# A nanobody on the helical face of an antibiotic biosynthesis monooxygenase

Target, a monooxygenase from Ktedonobacterales, possibly one domain of it: MIIVVFKHRPRAGVNLQEYDQFIKDLYLLGKQIPGFLSVSEYSAENGDRVAIEHFATMQALEQWRAFPEHIRMIQLGWERFYGSYTAQVCTTVSSVSWSVDSPVVKEEKG

Starting nanobody: DVQLQASGGGSVQAGGSLRLSCVASQNVEDMIIIGWYRQVPGSQRERVALILGDKLNYAGSVEGRFTISRDNAKNSIYLQMNNLKPEDSAVYYCRALYYANYWGQGTQVTVSS

The two are predicted to dock like this:
């Protein structure tokens, strides 16, 4: 499993509703890629945003990177929307999960 | 700048059909995203059906009943709405993403039980 940590910040003065729609559109496009498993989006009070993207394989991430509409969205982000961003490509070493609805710690490797 | 002109709304009984049209002032095949949203008063606009490059995307509530299509020669998209339900009543907007977001003026669809 490949995880992408996409940290991004809206450009100063951008209309935040348009920014939110831009990010929503980005991930509507991403979901068309076979092996794009999920995305979770988070906002901090200081205006920073984080998306956690899960891909089944590195090949799926490479297909997303090569997707023409994604490339056009990147260019639009540079032109109008992003103030800054970083994208870190990671692999899972291990995971631990717990839920009040099923209070058993689940551990996975890999 | 892209101008979008939507039409084809109206009143219909439940189970009926309507076809919406949207004419664009630019080539629809060049849009990153083009398609239909709808809005009930007091709610946010919601996605109905989109063309995403060469892929089609439908909201779960309309899948199997609505069909989006594109006619590049006429710079138009269409939404065929079959088996309409009262909950489909809304103002329907066509939307395009090119260098910016462009919205049509909307067309009212009213489905009576």
């Amino acid at each position: 499993m490949i995880i992408v940590v996409f940290k991004h910040r809206p450009r100063a003065g951008v209309n935040l509703q348009e920014y939110d729609q831009f990010i929503k559109d980005l991930y509507l496009l991403g979901k068309q890629i076979p092996g794009f498993l999920s995305v979770s989006e988070y906002s901090a009070e200081n205006g920073d945003r984080v998306a956690i993207e899960h891909f089944a394989t590195m090949q799926a991430l490479e297909q997303w990177r090569a997707f023409p509409e994604h490339i056009r969205m990147i260019q639009l982000g540079w032109e109008r929307f992003y103030g800054s961003y970083t994208a870190q490509v990671c692999t899972t070493v291990s995971s631990v999960s717990w839920s009040v609805d099923s209070p058993v710690v689940k551990e996975e490797k890999g | 700048d892209v101008q979008l002109q939507a039409s084809g709304g109206g009143s219909v009984q439940a189970g009926g059909s309507l076809r919406l049209s949207c004419v664009a002032s630019q080539n629809v095949e060049d849009m990153i995203i083009i398609g239909w949203y709808r809005q009930v008063p007091g709610s946010q606009r919601e996605r109905v059906a989109l063309i995403l490059g060469d892929k089609l995307n439908y909201a779960g509530s309309v899948e199997g009943r609505f069909t989006i299509s594109r006619d590049n020669a006429k710079n138009s998209i269409y939404l065929q709405m079959n088996n309409l339900k009262p909950e489909d009543s809304a103002v329907y907007y066509c939307r395009a993403l090119y260098y910016a977001n462009y919205w049509g003026q909307g067309t009212q669809v009213t489905v009576s039980s």

The site was a helical surface of the target, where Leu28, Leu29, Met73 and Leu76 offered hydrophobic patches among polar residues such as Gln21, Asp25, Glu69, Arg72 and Arg80. The nanobody met it mainly through its three binding loops, CDR1, CDR2 and CDR3. Numbering is sequential along each chain and follows no antibody scheme.

All structures and effects on binding here are computed estimates; none was measured. Each candidate carried one or two swaps in the nanobody and was compared with the reference, the best design up to then.

## CDR3 and the edge of CDR2

The first candidate changed arginine 95 to tyrosine. This CDR3 arginine lay against target Gln21 and formed a salt bridge with target Asp25. The result was a large predicted loss. No reliable binding arrangement emerged, suggesting that in this version of the loop tyrosine could not make up for the charge pair.

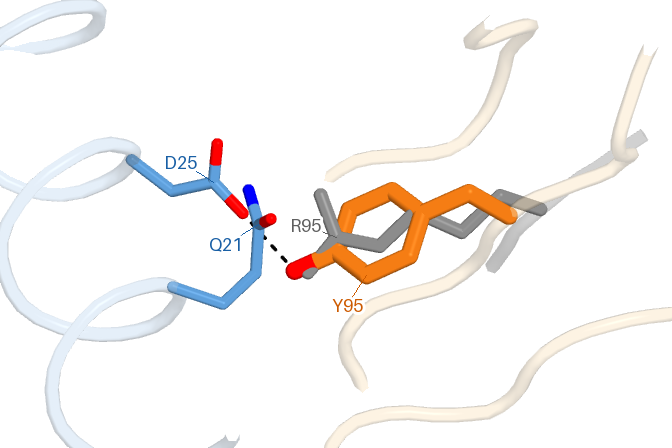
Arginine 95 to tyrosine beside target Gln21 and Asp25, with the old side chain gray, the new one orange and target residues blue. Dashes in these pictures mark polar contacts in a single prediction; a bond that most other predictions lack is treated as absent in the text.

Next came asparagine 101 to glutamine, at a CDR3 position that only grazed target Gln21, Asp25 and Arg80. The candidate was predicted to bind worse. The longer amide brushed target Glu18, Gln21 and Arg80 without a firm hold, and binder Lys55 lost its contact with target Gln32, so the extra reach apparently bought nothing here.

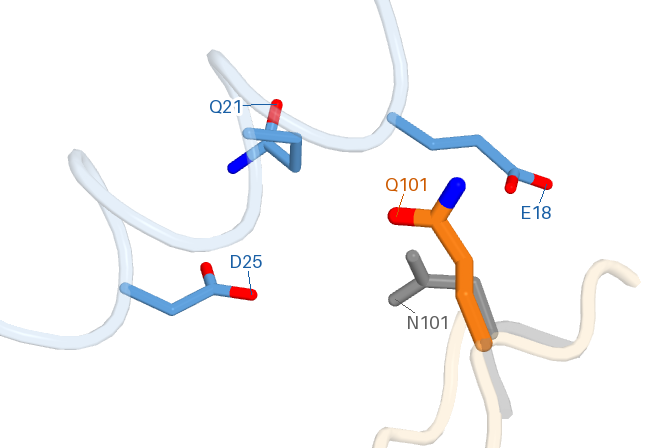
Asparagine 101 to glutamine, with target Glu18, Gln21 and Asp25.

In CDR2, glycine 53 to serine added a side chain where the binder had scarcely met target Glu69. This made a poorer predicted binder. Serine did rest against that glutamate and hydrogen-bond to it, so the contacts did not explain the loss. The loop may have needed glycine's backbone freedom.

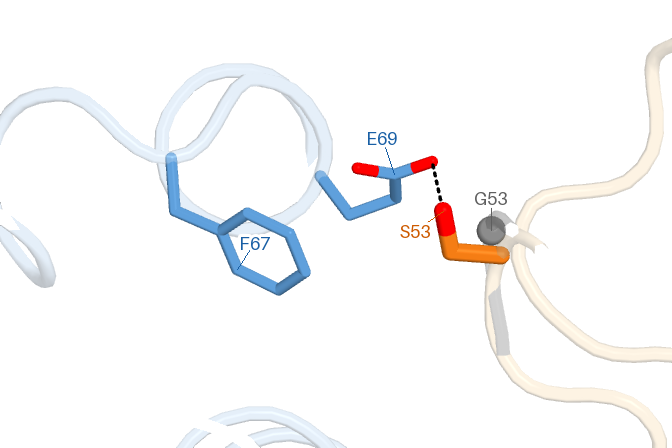
Glycine 53 to serine, with target Phe67 and Glu69.

One candidate paired leucine 97 to phenylalanine with alanine 100 to threonine. The leucine sat against target Asp25, Met73 and Leu76, while the alanine was only just in reach of target Arg80. The pair scored below the reference. Binder Phe97 kept the two hydrophobic partners but left the aspartate, and binder Ile33 came off target Leu29. New contacts, from binder Thr100 to target Glu18 and from binder Tyr99 to target Leu76 and Arg80, evidently did not compensate. Neither swap could be blamed alone.

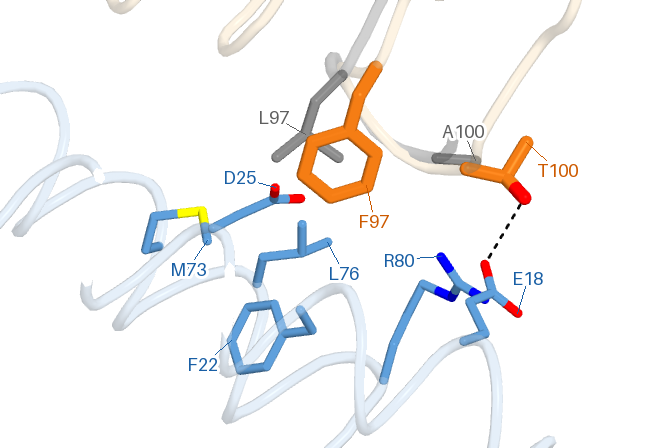
Leucine 97 to phenylalanine and alanine 100 to threonine, with target Glu18, Asp25, Met73, Leu76 and Arg80.

Tyrosine 98 to lysine was combined with asparagine 101 to arginine. Both old residues made only light contact, the tyrosine with target Arg72 and Leu76, the asparagine with target Gln21, Asp25 and Arg80. Predicted binding was far worse, and the nanobody could not be placed with confidence. Two added positive charges near the target's arginines may have been repelled.

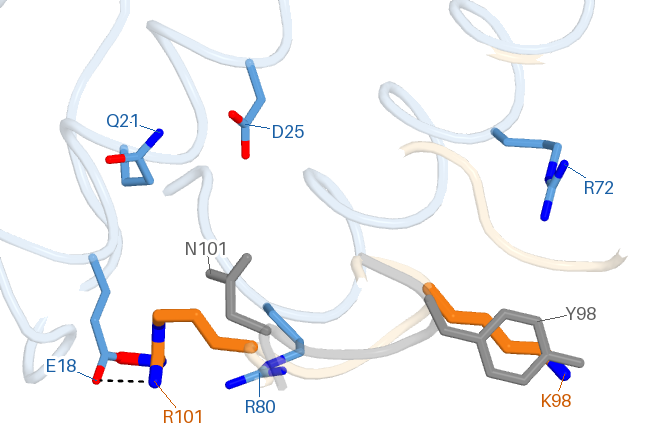
Tyrosine 98 to lysine and asparagine 101 to arginine, with target Glu18, Asp25, Arg72 and Arg80.

## The Leu28–Leu29 patch and the neighboring CDR3 contacts

Isoleucine 33 to valine and leucine 52 to aspartate came together. The CDR1 isoleucine touched target Asp25 and Leu29, and the CDR2 leucine covered target Leu28, Leu29 and Gln32. The candidate scored far below the reference. It had no dependable docking position, plausibly because one swap trimmed the hydrophobic cover while the other put a charge against leucines.

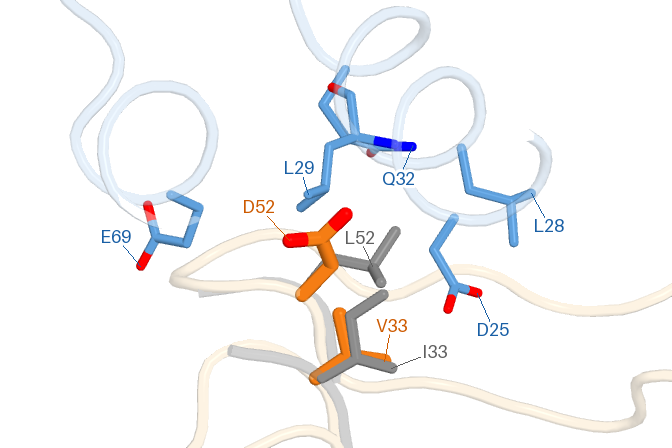
Isoleucine 33 to valine and leucine 52 to aspartate, overlaid on the reference pose, with target Asp25, Leu28, Leu29 and Gln32.

Tyrosine 99 to phenylalanine removed the hydroxyl from a residue whose backbone hydrogen-bonded to target Arg80. Predicted binding was essentially unchanged. The phenylalanine merely skimmed target Leu76 and Arg80, which suggested that neither the hydroxyl nor that bond contributed much here.

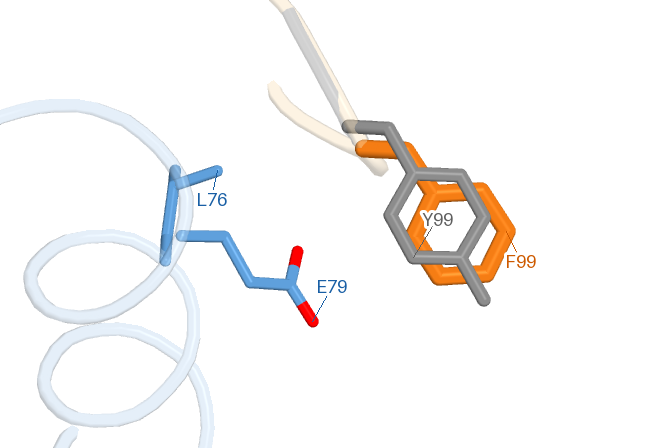
Tyrosine 99 to phenylalanine, with target Leu76 and Glu79.

Another candidate made the swaps arginine 95 to valine and leucine 97 to serine. Both old residues contacted target Asp25, with the arginine also reaching target Gln21 and the leucine target Met73 and Leu76. A large predicted loss followed, with no trustworthy complex. Valine offered the aspartate no polar partner and serine offered the hydrophobic patch little, and either could have been responsible.

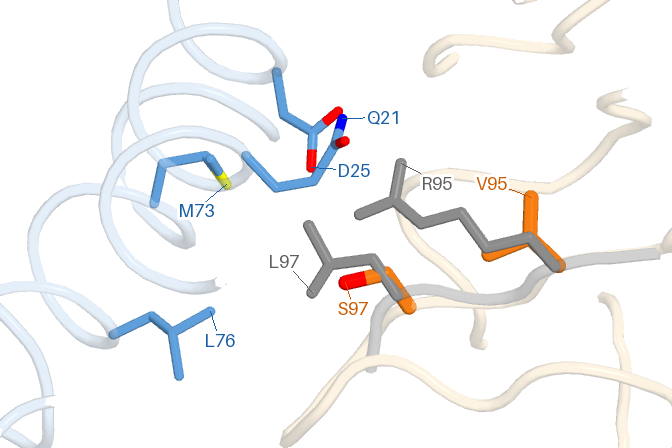
Arginine 95 to valine and leucine 97 to serine, overlaid on the reference pose, with target Gln21, Asp25, Met73 and Leu76.

Tyrosine 98 to valine replaced a ring that lightly touched target Arg72 and Leu76. The candidate was a poorer predicted binder. Valine made the same faint contacts, leaving the cause unclear, though the ring might have helped to shape CDR3.

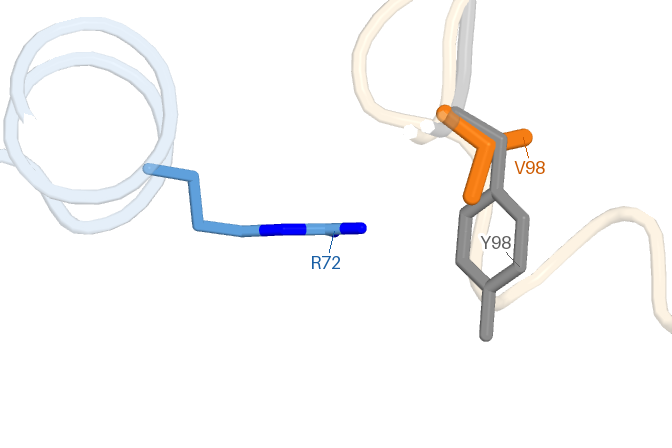
Tyrosine 98 to valine, with target Arg72.

Tyrosine 99 to aspartate was then tried with asparagine 101 to glutamine. The tyrosine had its backbone bond to target Arg80, and the asparagine its loose contacts with target Gln21, Asp25 and Arg80. The pair brought a predicted gain and became the reference. Binder Asp99 kept the backbone bond, while binder Gln101 now lay against target Gln21 and hydrogen-bonded to the backbone of target Glu18. Since glutamine alone had been a predicted loss, the aspartate made the difference in its company, perhaps by settling the loop near the positive target Arg80. Aspartate was never tried without it.

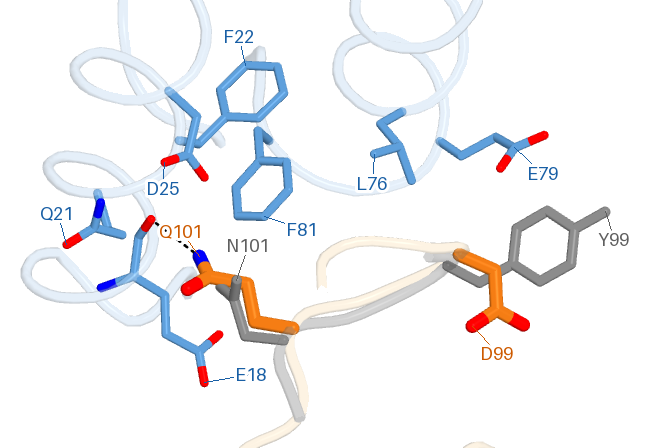
Tyrosine 99 to aspartate and asparagine 101 to glutamine, with target Glu18, Gln21, Leu76 and Phe81.

## Contacts around the rim

Aspartate 30 to threonine accompanied arginine 95 to aspartate. The CDR1 aspartate made a backbone hydrogen bond to target Arg72, and the arginine engaged target Gln21 and Asp25. This candidate was predicted to bind far worse. Neither new residue held a stable contact, and the nanobody shifted. Its framework Arg47 took over target Gln21 and Asp25, while binder Ile33 and Leu97 each lost a partner. Repulsion between binder Asp95 and target Asp25 was a likely cause, though the swaps were not separated.

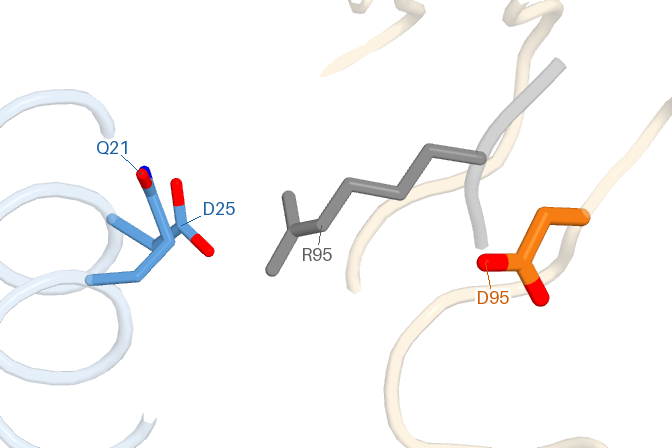
Arginine 95 to aspartate, with target Gln21 and Asp25.

Leucine 50 to tyrosine enlarged a CDR2 residue in marginal contact with target Leu28. The predicted loss was large. No convincing bound position was found, possibly because the ring crowded neighboring residues or the target helix.

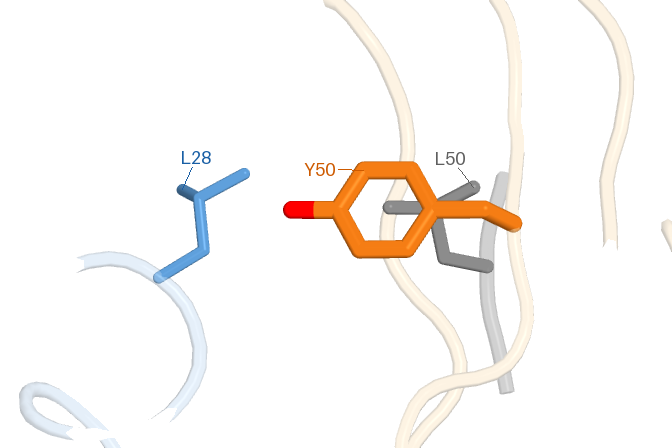
Leucine 50 to tyrosine, with target Leu28.

The next swaps were methionine 31 to phenylalanine and aspartate 99 to glutamate. The methionine grazed target Arg72, and the aspartate's backbone bonded to target Arg80. Together they scored below the reference. Binder Phe31 gained no new contact, and binder Glu99 lost the bond, only brushing target Leu76 and Arg80. Negative charge alone may not have sufficed at position 99, but the phenylalanine could also have been at fault.

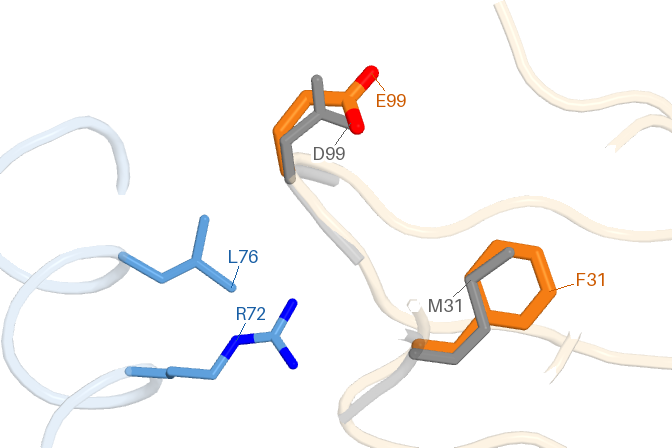
Methionine 31 to phenylalanine and aspartate 99 to glutamate, with target Arg72 and Leu76.

Glycine 53 to arginine put a long, positive side chain where glycine had hardly touched target Glu69. The candidate was a much poorer predicted binder. A salt bridge to the glutamate did form, but binder Ile33 came away from target Leu29 and binder Leu52 from target Gln32. As with serine, a side chain here seemed to cost more than its new bond was worth.

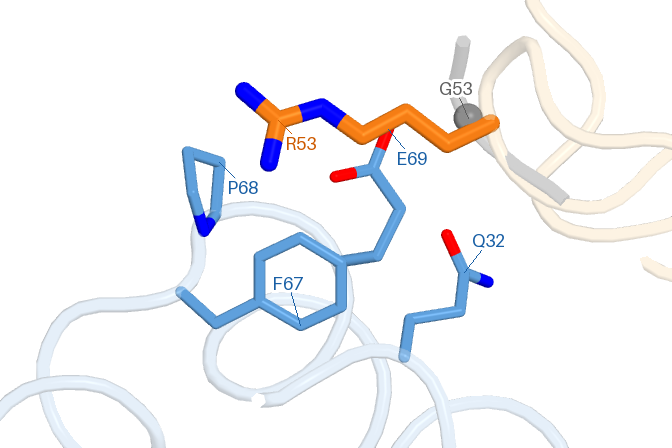
Glycine 53 to arginine, with target Gln32, Phe67, Pro68 and Glu69.

## The center of the site and its flanks

Leucine 97 to valine shortened the side chain resting on target Asp25, Met73 and Leu76. The candidate was predicted to bind better and became the reference. Valine touched all three only lightly, so added contact was not the explanation. A compact, still hydrophobic residue may have let CDR3 sit more comfortably.

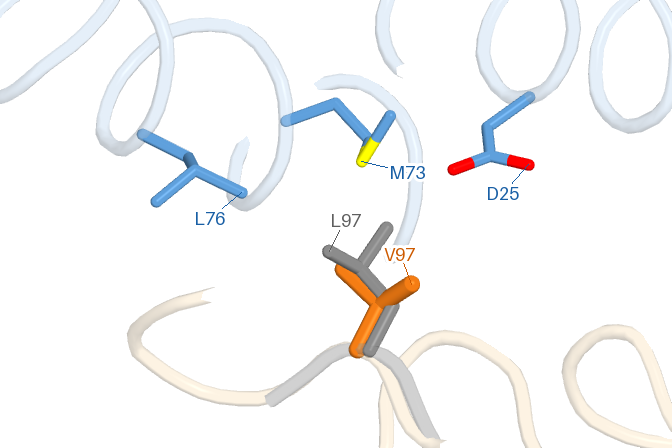
Leucine 97 to valine, with target Asp25, Met73 and Leu76.

Arginine 95 to tyrosine was tried again, now alongside binder Val97, Asp99 and Gln101. The arginine still lay against target Gln21 and paired with target Asp25. This candidate scored above the reference and replaced it. Tyrosine packed against both residues and hydrogen-bonded to the aspartate. The same swap had caused a large predicted loss in the starting design, so its effect depended on the rest of CDR3. Perhaps valine had made room for the ring, or glutamine had steadied the loop.

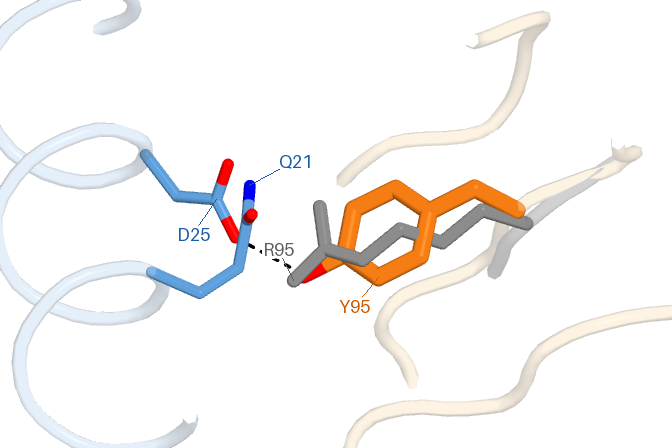
Arginine 95 to tyrosine, with target Gln21 and Asp25.

In CDR1, isoleucine 32 to glutamine altered the residue nestled against target Glu69, Arg72 and Met73. The outcome was a predicted loss. Glutamine kept all three neighbors, but the backbone bond from binder Asp30 to target Arg72 disappeared. The branched hydrophobic side chain had probably positioned the loop better.

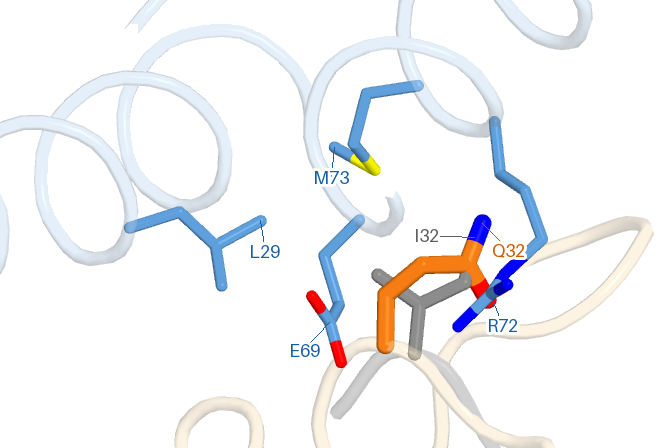
Isoleucine 32 to glutamine, with target Leu29, Glu69, Arg72 and Met73.

Tyrosine 95 to threonine exchanged the ring lying on target Gln21 and Asp25 for a short side chain that also carried a hydroxyl. Predicted binding was far worse, and no credible complex was obtained. Threonine presumably could neither fill the space nor reach the aspartate.

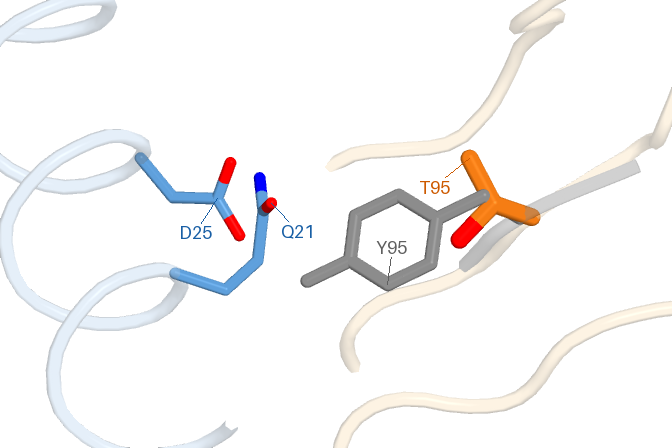
Tyrosine 95 to threonine, with target Gln21 and Asp25.

Glutamine 101 to arginine changed a residue that by now bonded to the backbone of target Glu18 and packed against target Glu18, Gln21 and Phe81. The candidate scored far below the reference. Arginine formed a salt bridge with the glutamate but gave up the backbone bond and the phenylalanine contact. Binder Tyr95 also left target Gln21, and binder Ala100 left target Arg80. The longer, charged residue seemed to unsettle the surrounding loop.

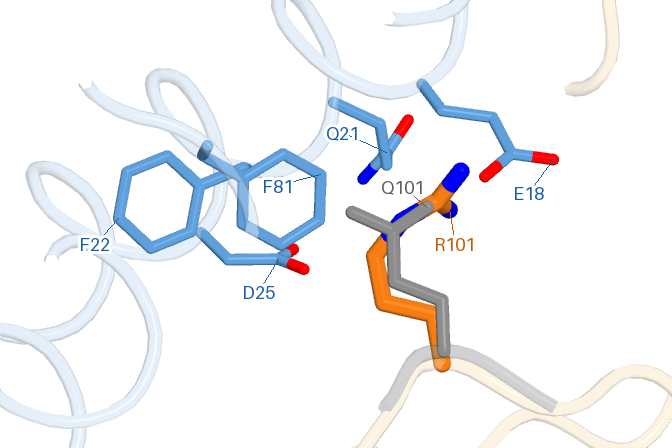
Glutamine 101 to arginine, with target Glu18, Gln21, Asp25 and Phe81.

## The whole interface

The best design carried four swaps, all in CDR3: arginine 95 to tyrosine, leucine 97 to valine, tyrosine 99 to aspartate and asparagine 101 to glutamine. It was a far better predicted binder than the start, with a confidently modelled interface.

Its sequence: DVQLQASGGGSVQAGGSLRLSCVASQNVEDMIIIGWYRQVPGSQRERVALILGDKLNYAGSVEGRFTISRDNAKNSIYLQMNNLKPEDSAVYYCYAVYDAQYWGQGTQVTVSS

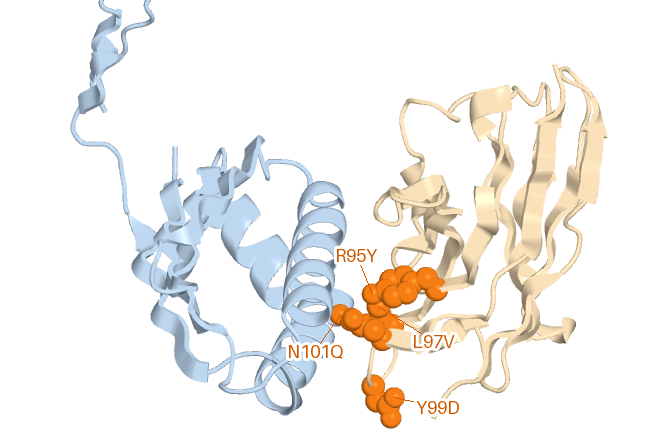
The final complex, with the target pale blue, the binder pale orange and the side chains that differ from the start as orange spheres.

The predictions favored keeping binder Ile32 against target Met73, and binder Ile33 and Leu52 over the target's Leu28–Leu29 patch. Around them, binder Asp30, Arg47 and Lys55 kept their contacts, and framework Tyr37 hydrogen-bonded to target Gln21.

In the binder's CDR3, they favored a long side chain at position 95 able to bond to target Asp25: arginine in the starting loop, tyrosine once its neighbors had changed. Position 97 did best with compact, hydrophobic valine. Aspartate at 99 and glutamine at 101 were favored together, linking the loop to target Arg80, Glu18, Gln21 and Phe81.

The predictions argued against short or acidic residues at binder position 95, arginine at 101, tyrosine at 50, and replacing Gly53 or Tyr98. Both new salt bridges made by an introduced arginine came with large predicted losses, so preserving the fit of the neighboring residues appeared to matter more than adding a charge pair.